# Binder mutations at a surface of chalcone–flavanone isomerase 1

A proline flanked by two leucines marks this site on chalcone–flavanone isomerase 1, a flavonoid biosynthesis enzyme from flowering plants. Their loop lies between hydrophobic strands and a helix rich in charged residues. All structures and binding outcomes here come from computed models of the complex, not from measurement.

Target sequence: MSSSNACASPSPFPAVTKLHVDSVTFVPSVKSPASSNPLFLGGAGVRGLDIQGKFVIFTVIGVYLEGNAVPSLSVKWKGKTTEELTESIPFFREIVTGAFEKFIKVTMKLPLTGQQYSEKVTENCVAIWKQLGLYTDCEAKAVEKFLEIFKEETFPPGSSILFALSPTGSLTVAFSKDDSIPETGIAVIENKLLAEAVLESIIGKNGVSPGTRLSVAERLSQLMMKNKDEKEVSDHSVEEKLAKEN

Starting 92-residue minibinder: MKEQLKIMLEFWESLLPIAEKIEDAESARKLLDFGIEMSGGDPDLKKKYPPEERRKKYEEKKKKLKEKLKSPEERKEFAKKIIEKFRKKIEE

Co-folded model of the target and the binder:
Amino acid sequence: MSSSNACASPSPFPAVTKLHVDSVTFVPSVKSPASSNPLFLGGAGVRGLDIQGKFVIFTVIGVYLEGNAVPSLSVKWKGKTTEELTESIPFFREIVTGAFEKFIKVTMKLPLTGQQYSEKVTENCVAIWKQLGLYTDCEAKAVEKFLEIFKEETFPPGSSILFALSPTGSLTVAFSKDDSIPETGIAVIENKLLAEAVLESIIGKNGVSPGTRLSVAERLSQLMMKNKDEKEVSDHSVEEKLAKEN
Amino acid sequence: MKEQLKIMLEFWESLLPIAEKIEDAESARKLLDFGIEMSGGDPDLKKKYPPEERRKKYEEKKKKLKEKLKSPEERKEFAKKIIEKFRKKIEE
Repeated sequence: MSSSNACASPSPFPAVTKLHVDSVTFVPSVKSPASSNPLFLGGAGVRGLDIQGKFVIFTVIGVYLEGNAVPSLSVKWKGKTTEELTESIPFFREIVTGAFEKFIKVTMKLPLTGQQYSEKVTENCVAIWKQLGLYTDCEAKAVEKFLEIFKEETFPPGSSILFALSPTGSLTVAFSKDDSIPETGIAVIENKLLAEAVLESIIGKNGVSPGTRLSVAERLSQLMMKNKDEKEVSDHSVEEKLAKEN
Repeated sequence: MKEQLKIMLEFWESLLPIAEKIEDAESARKLLDFGIEMSGGDPDLKKKYPPEERRKKYEEKKKKLKEKLKSPEERKEFAKKIIEKFRKKIEE
């Protein structure tokens, strides 16, 4: 297995820029509490309310993805513009359900109790499942475990809630009182639909952070487009003999 | 418990200056509705009703609050009363 020529040409880890969102910095690459794989910053944005043209920020959210998300998504989505991707329900469903790691860092701008946070998140998850016809007793039990994890917790401004979503359907939860990412989670919930719904509730069509959704669409569009010009030049240029030596 | 009450007080204290600057009745209501929603709803409703029924009851309470809190002064006073309730609870 190890000597295949296809295995000798892996996609490089995506090179992305850091993002600053309301004085919170999201670095270009992290390791989650749930694995040793590096993850790149897919996008970041805010969650809040627009009040009289002023945006009241509740949390700042960063979404990280395993590097193989880019070649995986490129199969169908390479060449799409940011606008096309942002409006595409199927594109974001492929991100949410894709067989790659995802990691979410939620940094508090308003102080919240664990009860405040977890009740709202699970309400959003249940709403997603009901729209999809997927709510069962298994999901209800996962909600109970989620609520119990947060029951006694408090989150002052600047603290973070961390979610690692495995491709096998595990949700790892961790907390941080500063800007660091802990090496291990505090709990693991084995429910694929909950792991997916946590991310869907943020970047989905009706998710709580349209800015994060837009950021992810923009940055993935740019990453997927890096190979587009080579195909177009190769097919039609009068100087079509260029670059075929590879 | 007392740490959770302090965080809830801090939450509402963060909203008050914003509420004081809001001139539009609908925007002020949105902010107060957000504050109530983020406080996890009414604990008594959680004990009495399943989740879907709690949502219906909560929406009914929001409608009544909308009708009651018509002016900027009424909304500001509502937020101040919530803050004072938490301060008293912490001091107990």

Each variant is built on and compared with the reference, the best design so far. Residues belong to the binder unless marked as the target's.

## The strand edge and the target's loops

Predicted binding is reduced after E23→L, D24→A and S27→T, around the start of helix 2. In the reference, the E23 backbone hydrogen-bonds to target Q52, D24 rests against that residue, and S27 grazes it. The variant cannot be placed reliably, so its contacts are unknown.

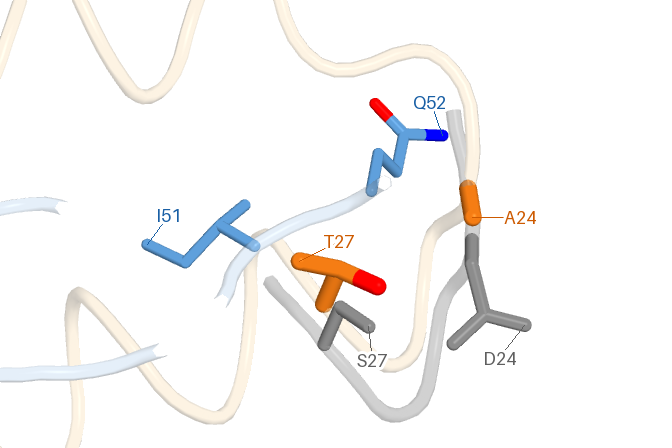
S27→T and D24→A beside target I51 and Q52, with old side chains gray, new ones orange and target residues blue. Dashes in these pictures mark polar contacts in a single prediction; the discussion ignores those that don't recur across predictions.

By the model's reckoning, the M8→V variant, altered in helix 1, binds about as well as the reference, which is kept. Methionine lies against target T113, whereas the shorter valine hardly reaches it, suggesting that this contact contributes little.

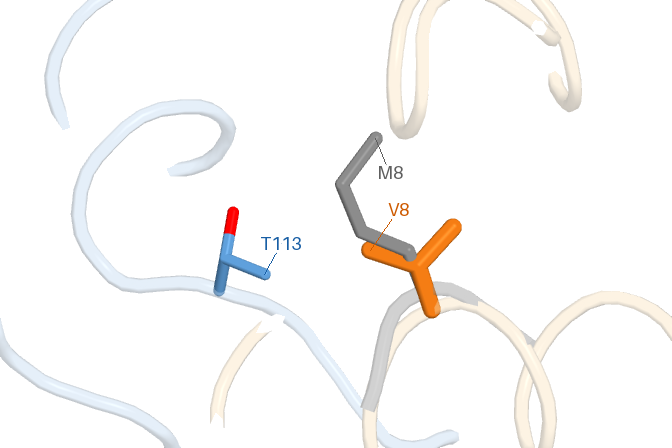
M8→V beside target T113.

For K30→Y, L31→F and E37→D in helix 2, the model expects binding to fall. Originally, K30 and L31 skim target L49 and I51, while E37 forms a salt bridge with target K120. The aromatic rings may crowd the strand edge, but without a dependable pose the cause is unresolved.

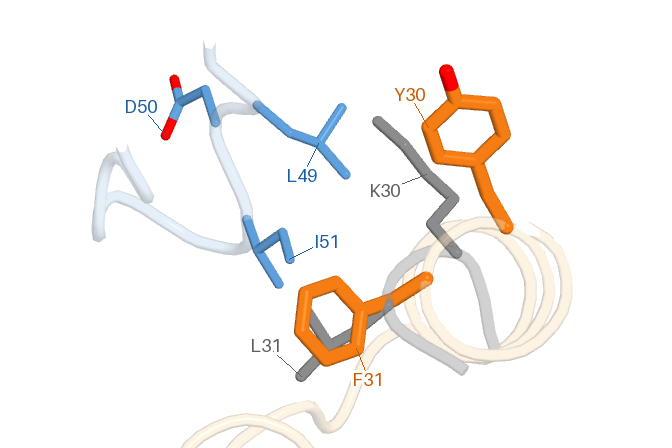
L31→F and K30→Y near target L49, D50 and I51.

With M8→Q, E23→Q and E37→D, the binder's predicted hold tightens, and this variant becomes the reference. Q8 still meets target T113, while Q23 gives up the backbone bond to target Q52. The shorter D37 loses the bridge to target K120 but also escapes the like charge of target E123. Elsewhere, P51 settles against target E144. No single mutation can be credited.

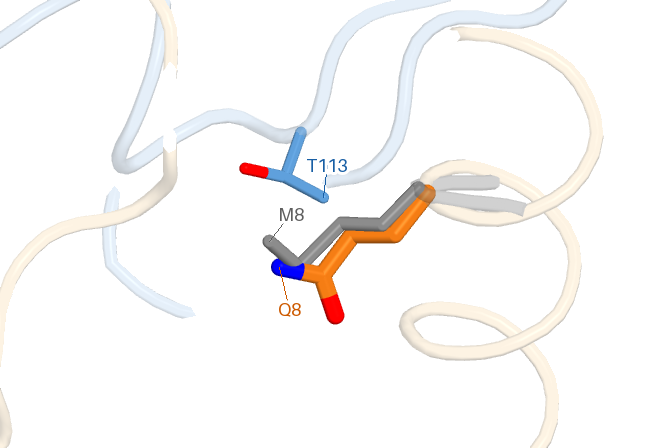
M8→Q beside target T113.

## Helix 4 and the neighboring contacts

Modelled binding is reduced after I7→M in helix 1 with E52→W and E59→V in helix 4. M7 fills the same niche as isoleucine, among target P111, L112, T113, T154 and P156. W52 trades a salt bridge with target K130 for packing on target V126, and V59 removes a charge near target E123. The lost bridge or the more flexible methionine could outweigh that relief.

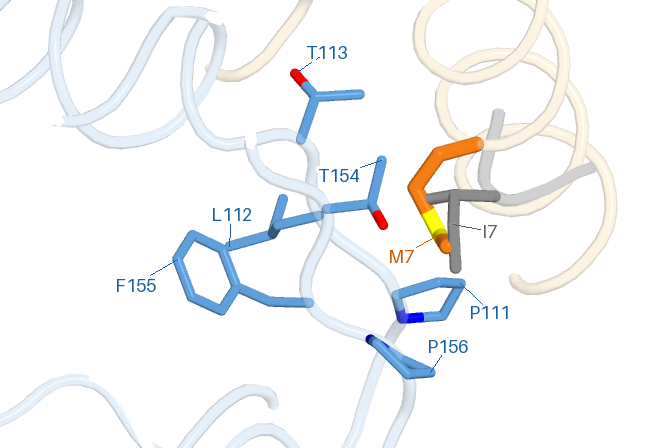
I7→M among target P111, L112, T113, T154, F155 and P156.

The R55→F variant, altered in helix 4, is computed to bind more strongly and becomes the reference. Arginine lies against target E123 alone, whereas phenylalanine spreads over target E119, T122, E123 and V126. Although this helix is charged, its valine, threonine methyl and glutamate stems offer a nonpolar surface that the ring probably buries.

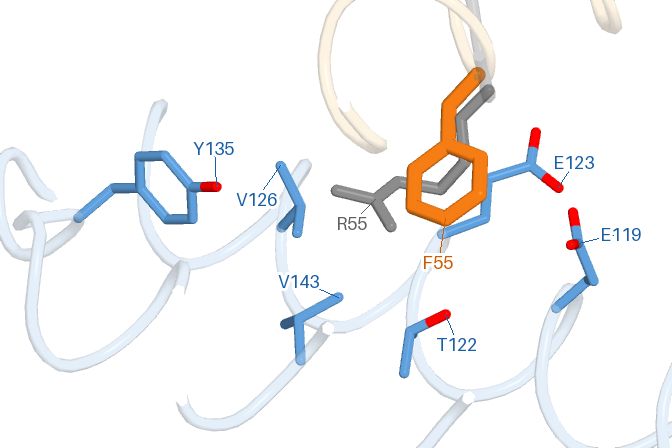
R55→F with target E119, T122, E123, V126, Y135 and V143.

For Q4→K, M38→D and R54→K, in helices 1, 2 and 4, the model expects binding to fall sharply. K4 loses glutamine's hydrogen bond to target Q115, and K54 loses arginine's salt bridge with target E119. D38 bonds to target Q115 but abandons methionine's packing on target L112 and K120, and brings negative charge near target E119. Each could contribute.

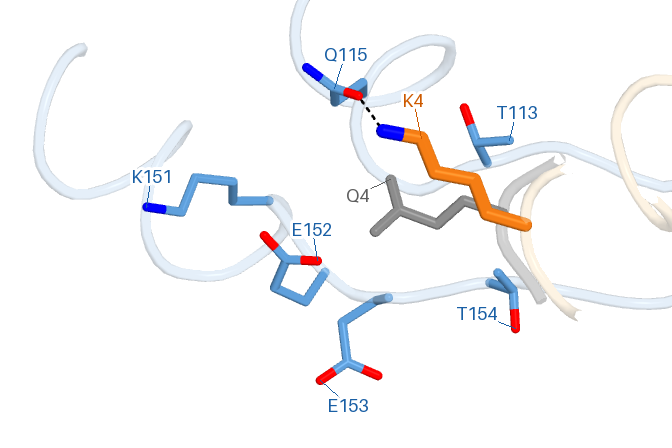
Q4→K with target T113, Q115, K151, E152, E153 and T154.

## Around the leucine–proline loop

With L15→F, D24→N and M38→S, the modelled hold loosens greatly. In the reference, L15 of helix 1 meets target L110, loop residue D24 meets target Q52, and M38 covers target L112. No reliable pose emerges, though serine is presumably too short to replace methionine. Both variants that put a small polar residue here fare poorly, each alongside other mutations.

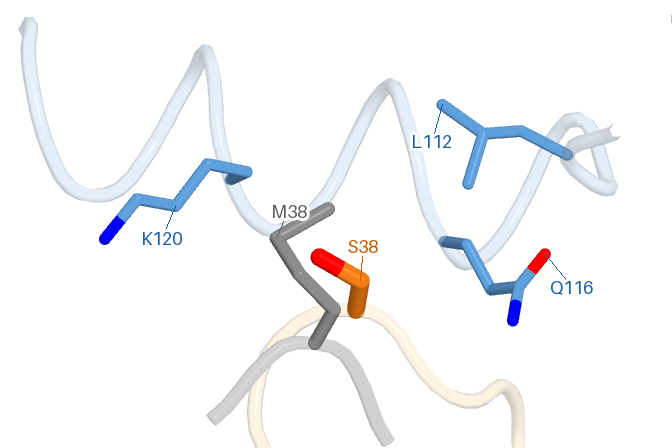
M38→S near target L112, Q116 and K120.

Predicted binding is reduced after E10→A and F11→H in helix 1 with G41→F in a loop. A10 keeps contact with target P111 but loses target P157, while F41 gains packing on target Q115. H11 stays on target L110 and bonds to the target's P111 backbone, but leaves target L112. A polar ring may suit this leucine pair less well than phenylalanine.

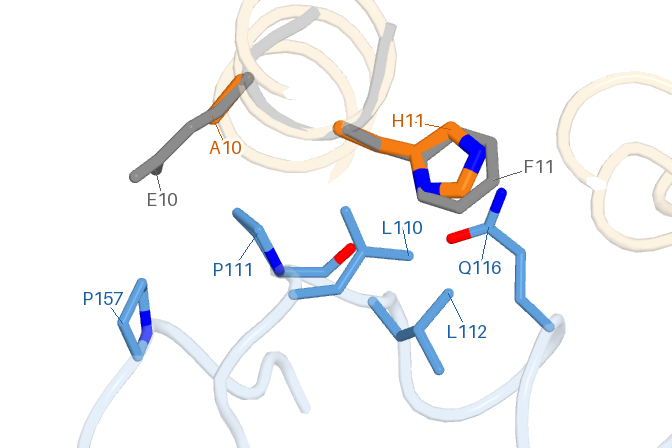
F11→H and E10→A with target L110, P111, L112, Q116 and P157.

By the model's reckoning, the variant with L31→F and E52→Q is a much weaker binder. F31, like leucine, only brushes target L49 and I51. Neutral Q52 on the binder loses the salt bridge with target K130 and the packing on target Y135, while L15 and F34 leave target L110. This echoes the earlier loss of the acid, although F31 has also appeared in an unfavorable variant.

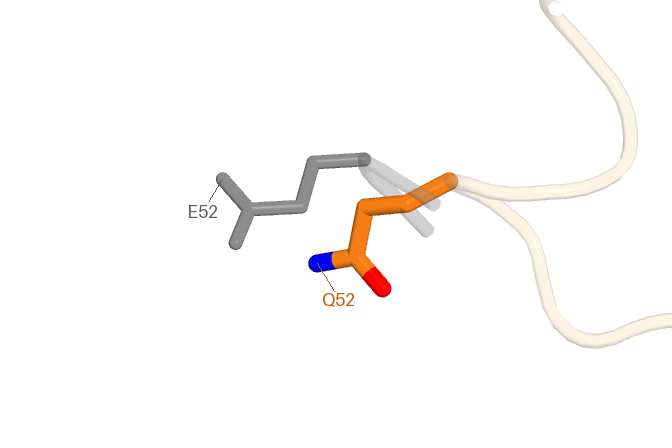
E52→Q with the old binder overlaid on the new pose, where no target residue is near enough to draw.

For S14→E in helix 1 and S27→P in helix 2, binding is expected to fall. E14 reaches further than serine, placing an acid against hydrophobic target L110, and L15 loses its contact there. Residue 27 shifts from target I51 to target Q52, and proline may also distort its helix.

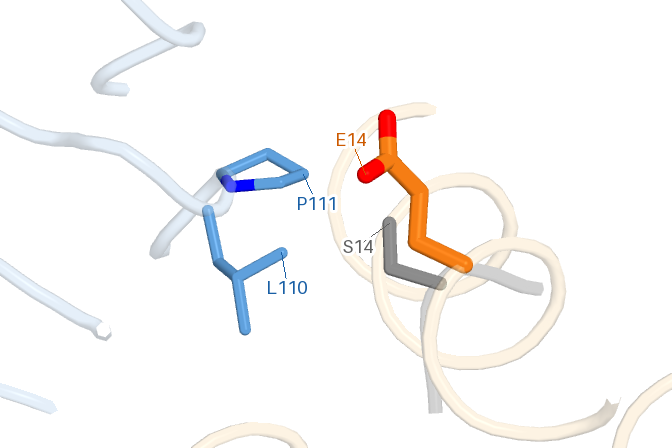
S14→E beside target L110 and P111.

## The charged helix and the periphery

With K62→R in helix 4, the predicted hold tightens, giving a new reference. Lysine scarcely reaches target E123, whereas arginine forms a salt bridge with it. The longer reach and broad guanidinium group apparently outweigh the nearby positive charge of target K120.

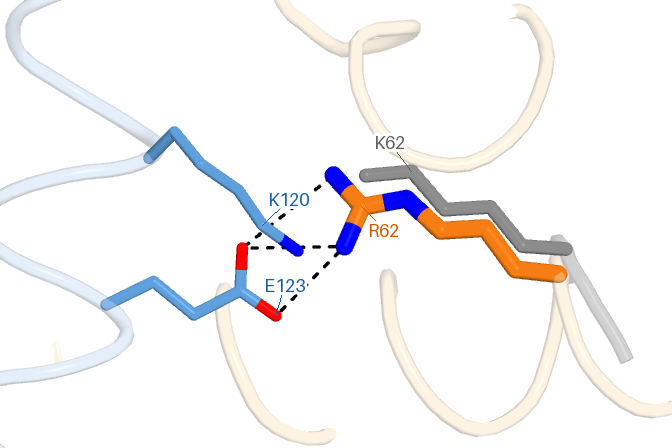
K62→R with target K120 and E123.

Modelled binding is essentially unchanged after E59→D, also in helix 4, and the reference stands. Glutamate makes only glancing contact with target E123, and aspartate sits near that like charge without evident cost.

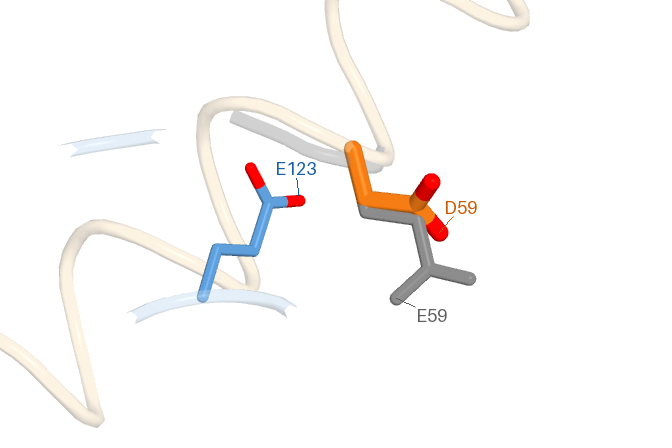
E59→D near target E123.

The F55→R variant, a reversion in helix 4, is computed to bind more weakly. Arginine retains contact with target E123 and V126 but loses target E119 and T122, and forms no salt bridge. This supports the inference that broad ring packing matters more here than complementary charge.

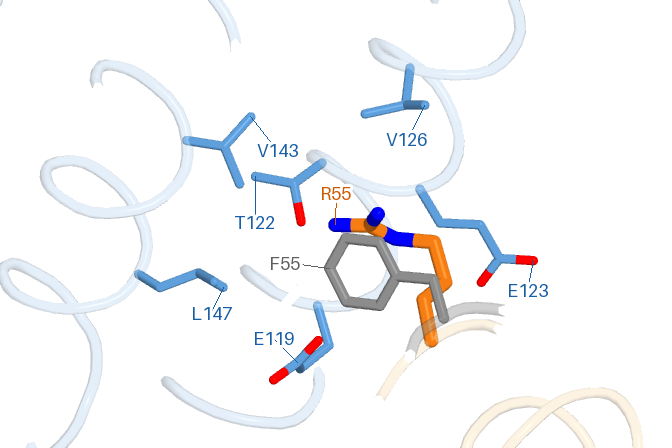
F55→R with target E119, T122, E123, V126, V143 and L147.

For Q23→E in the first loop and P72→A in helix 5, the model expects binding to rise, and both are kept. Residue 23 only grazes target Q52 in either form, and residue 72 has no lasting target contact. The D37 backbone gains a hydrogen bond to target K120, but other contacts disappear, so the interface does not readily explain the gain.

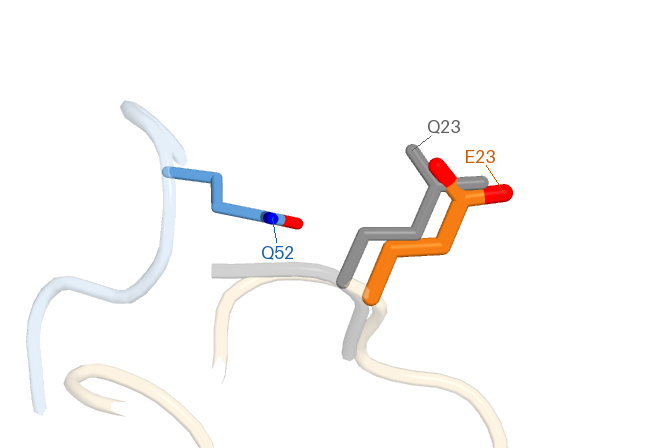
Q23→E beside target Q52.

## The assembled interface

This last variant is the best overall, with a confidently modelled interface and far better predicted binding than the start. It carries M8→Q, E37→D, R55→F, K62→R and P72→A, with E23 restored.

Final sequence: MKEQLKIQLEFWESLLPIAEKIEDAESARKLLDFGIDMSGGDPDLKKKYPPEERFKKYEEKRKKLKEKLKSAEERKEFAKKIIEKFRKKIEE

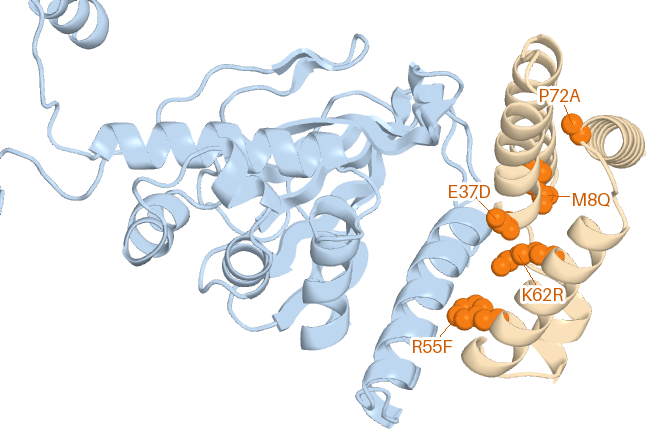
The final complex, with the target pale blue, the binder pale orange and side chains that differ from the start as orange spheres.

The predictions favor a hydrophobic core, with I7, F11, L15, F34 and M38 around the target's L110–L112 loop and L31 against target L49 and F58. On the charged helix, the best-supported choices, each tested alone, are phenylalanine at 55 across target E119, T122 and E123, and arginine at 62 pairing with target E123. Positions 8 and 59 tolerate the substitutions tested singly.

Combined mutations suggest, less firmly, keeping glutamate at 52 near target K130 and Y135. They also argue against polar replacements at 11 or 38, an acid at 14, proline at 27 and added bulk at 31.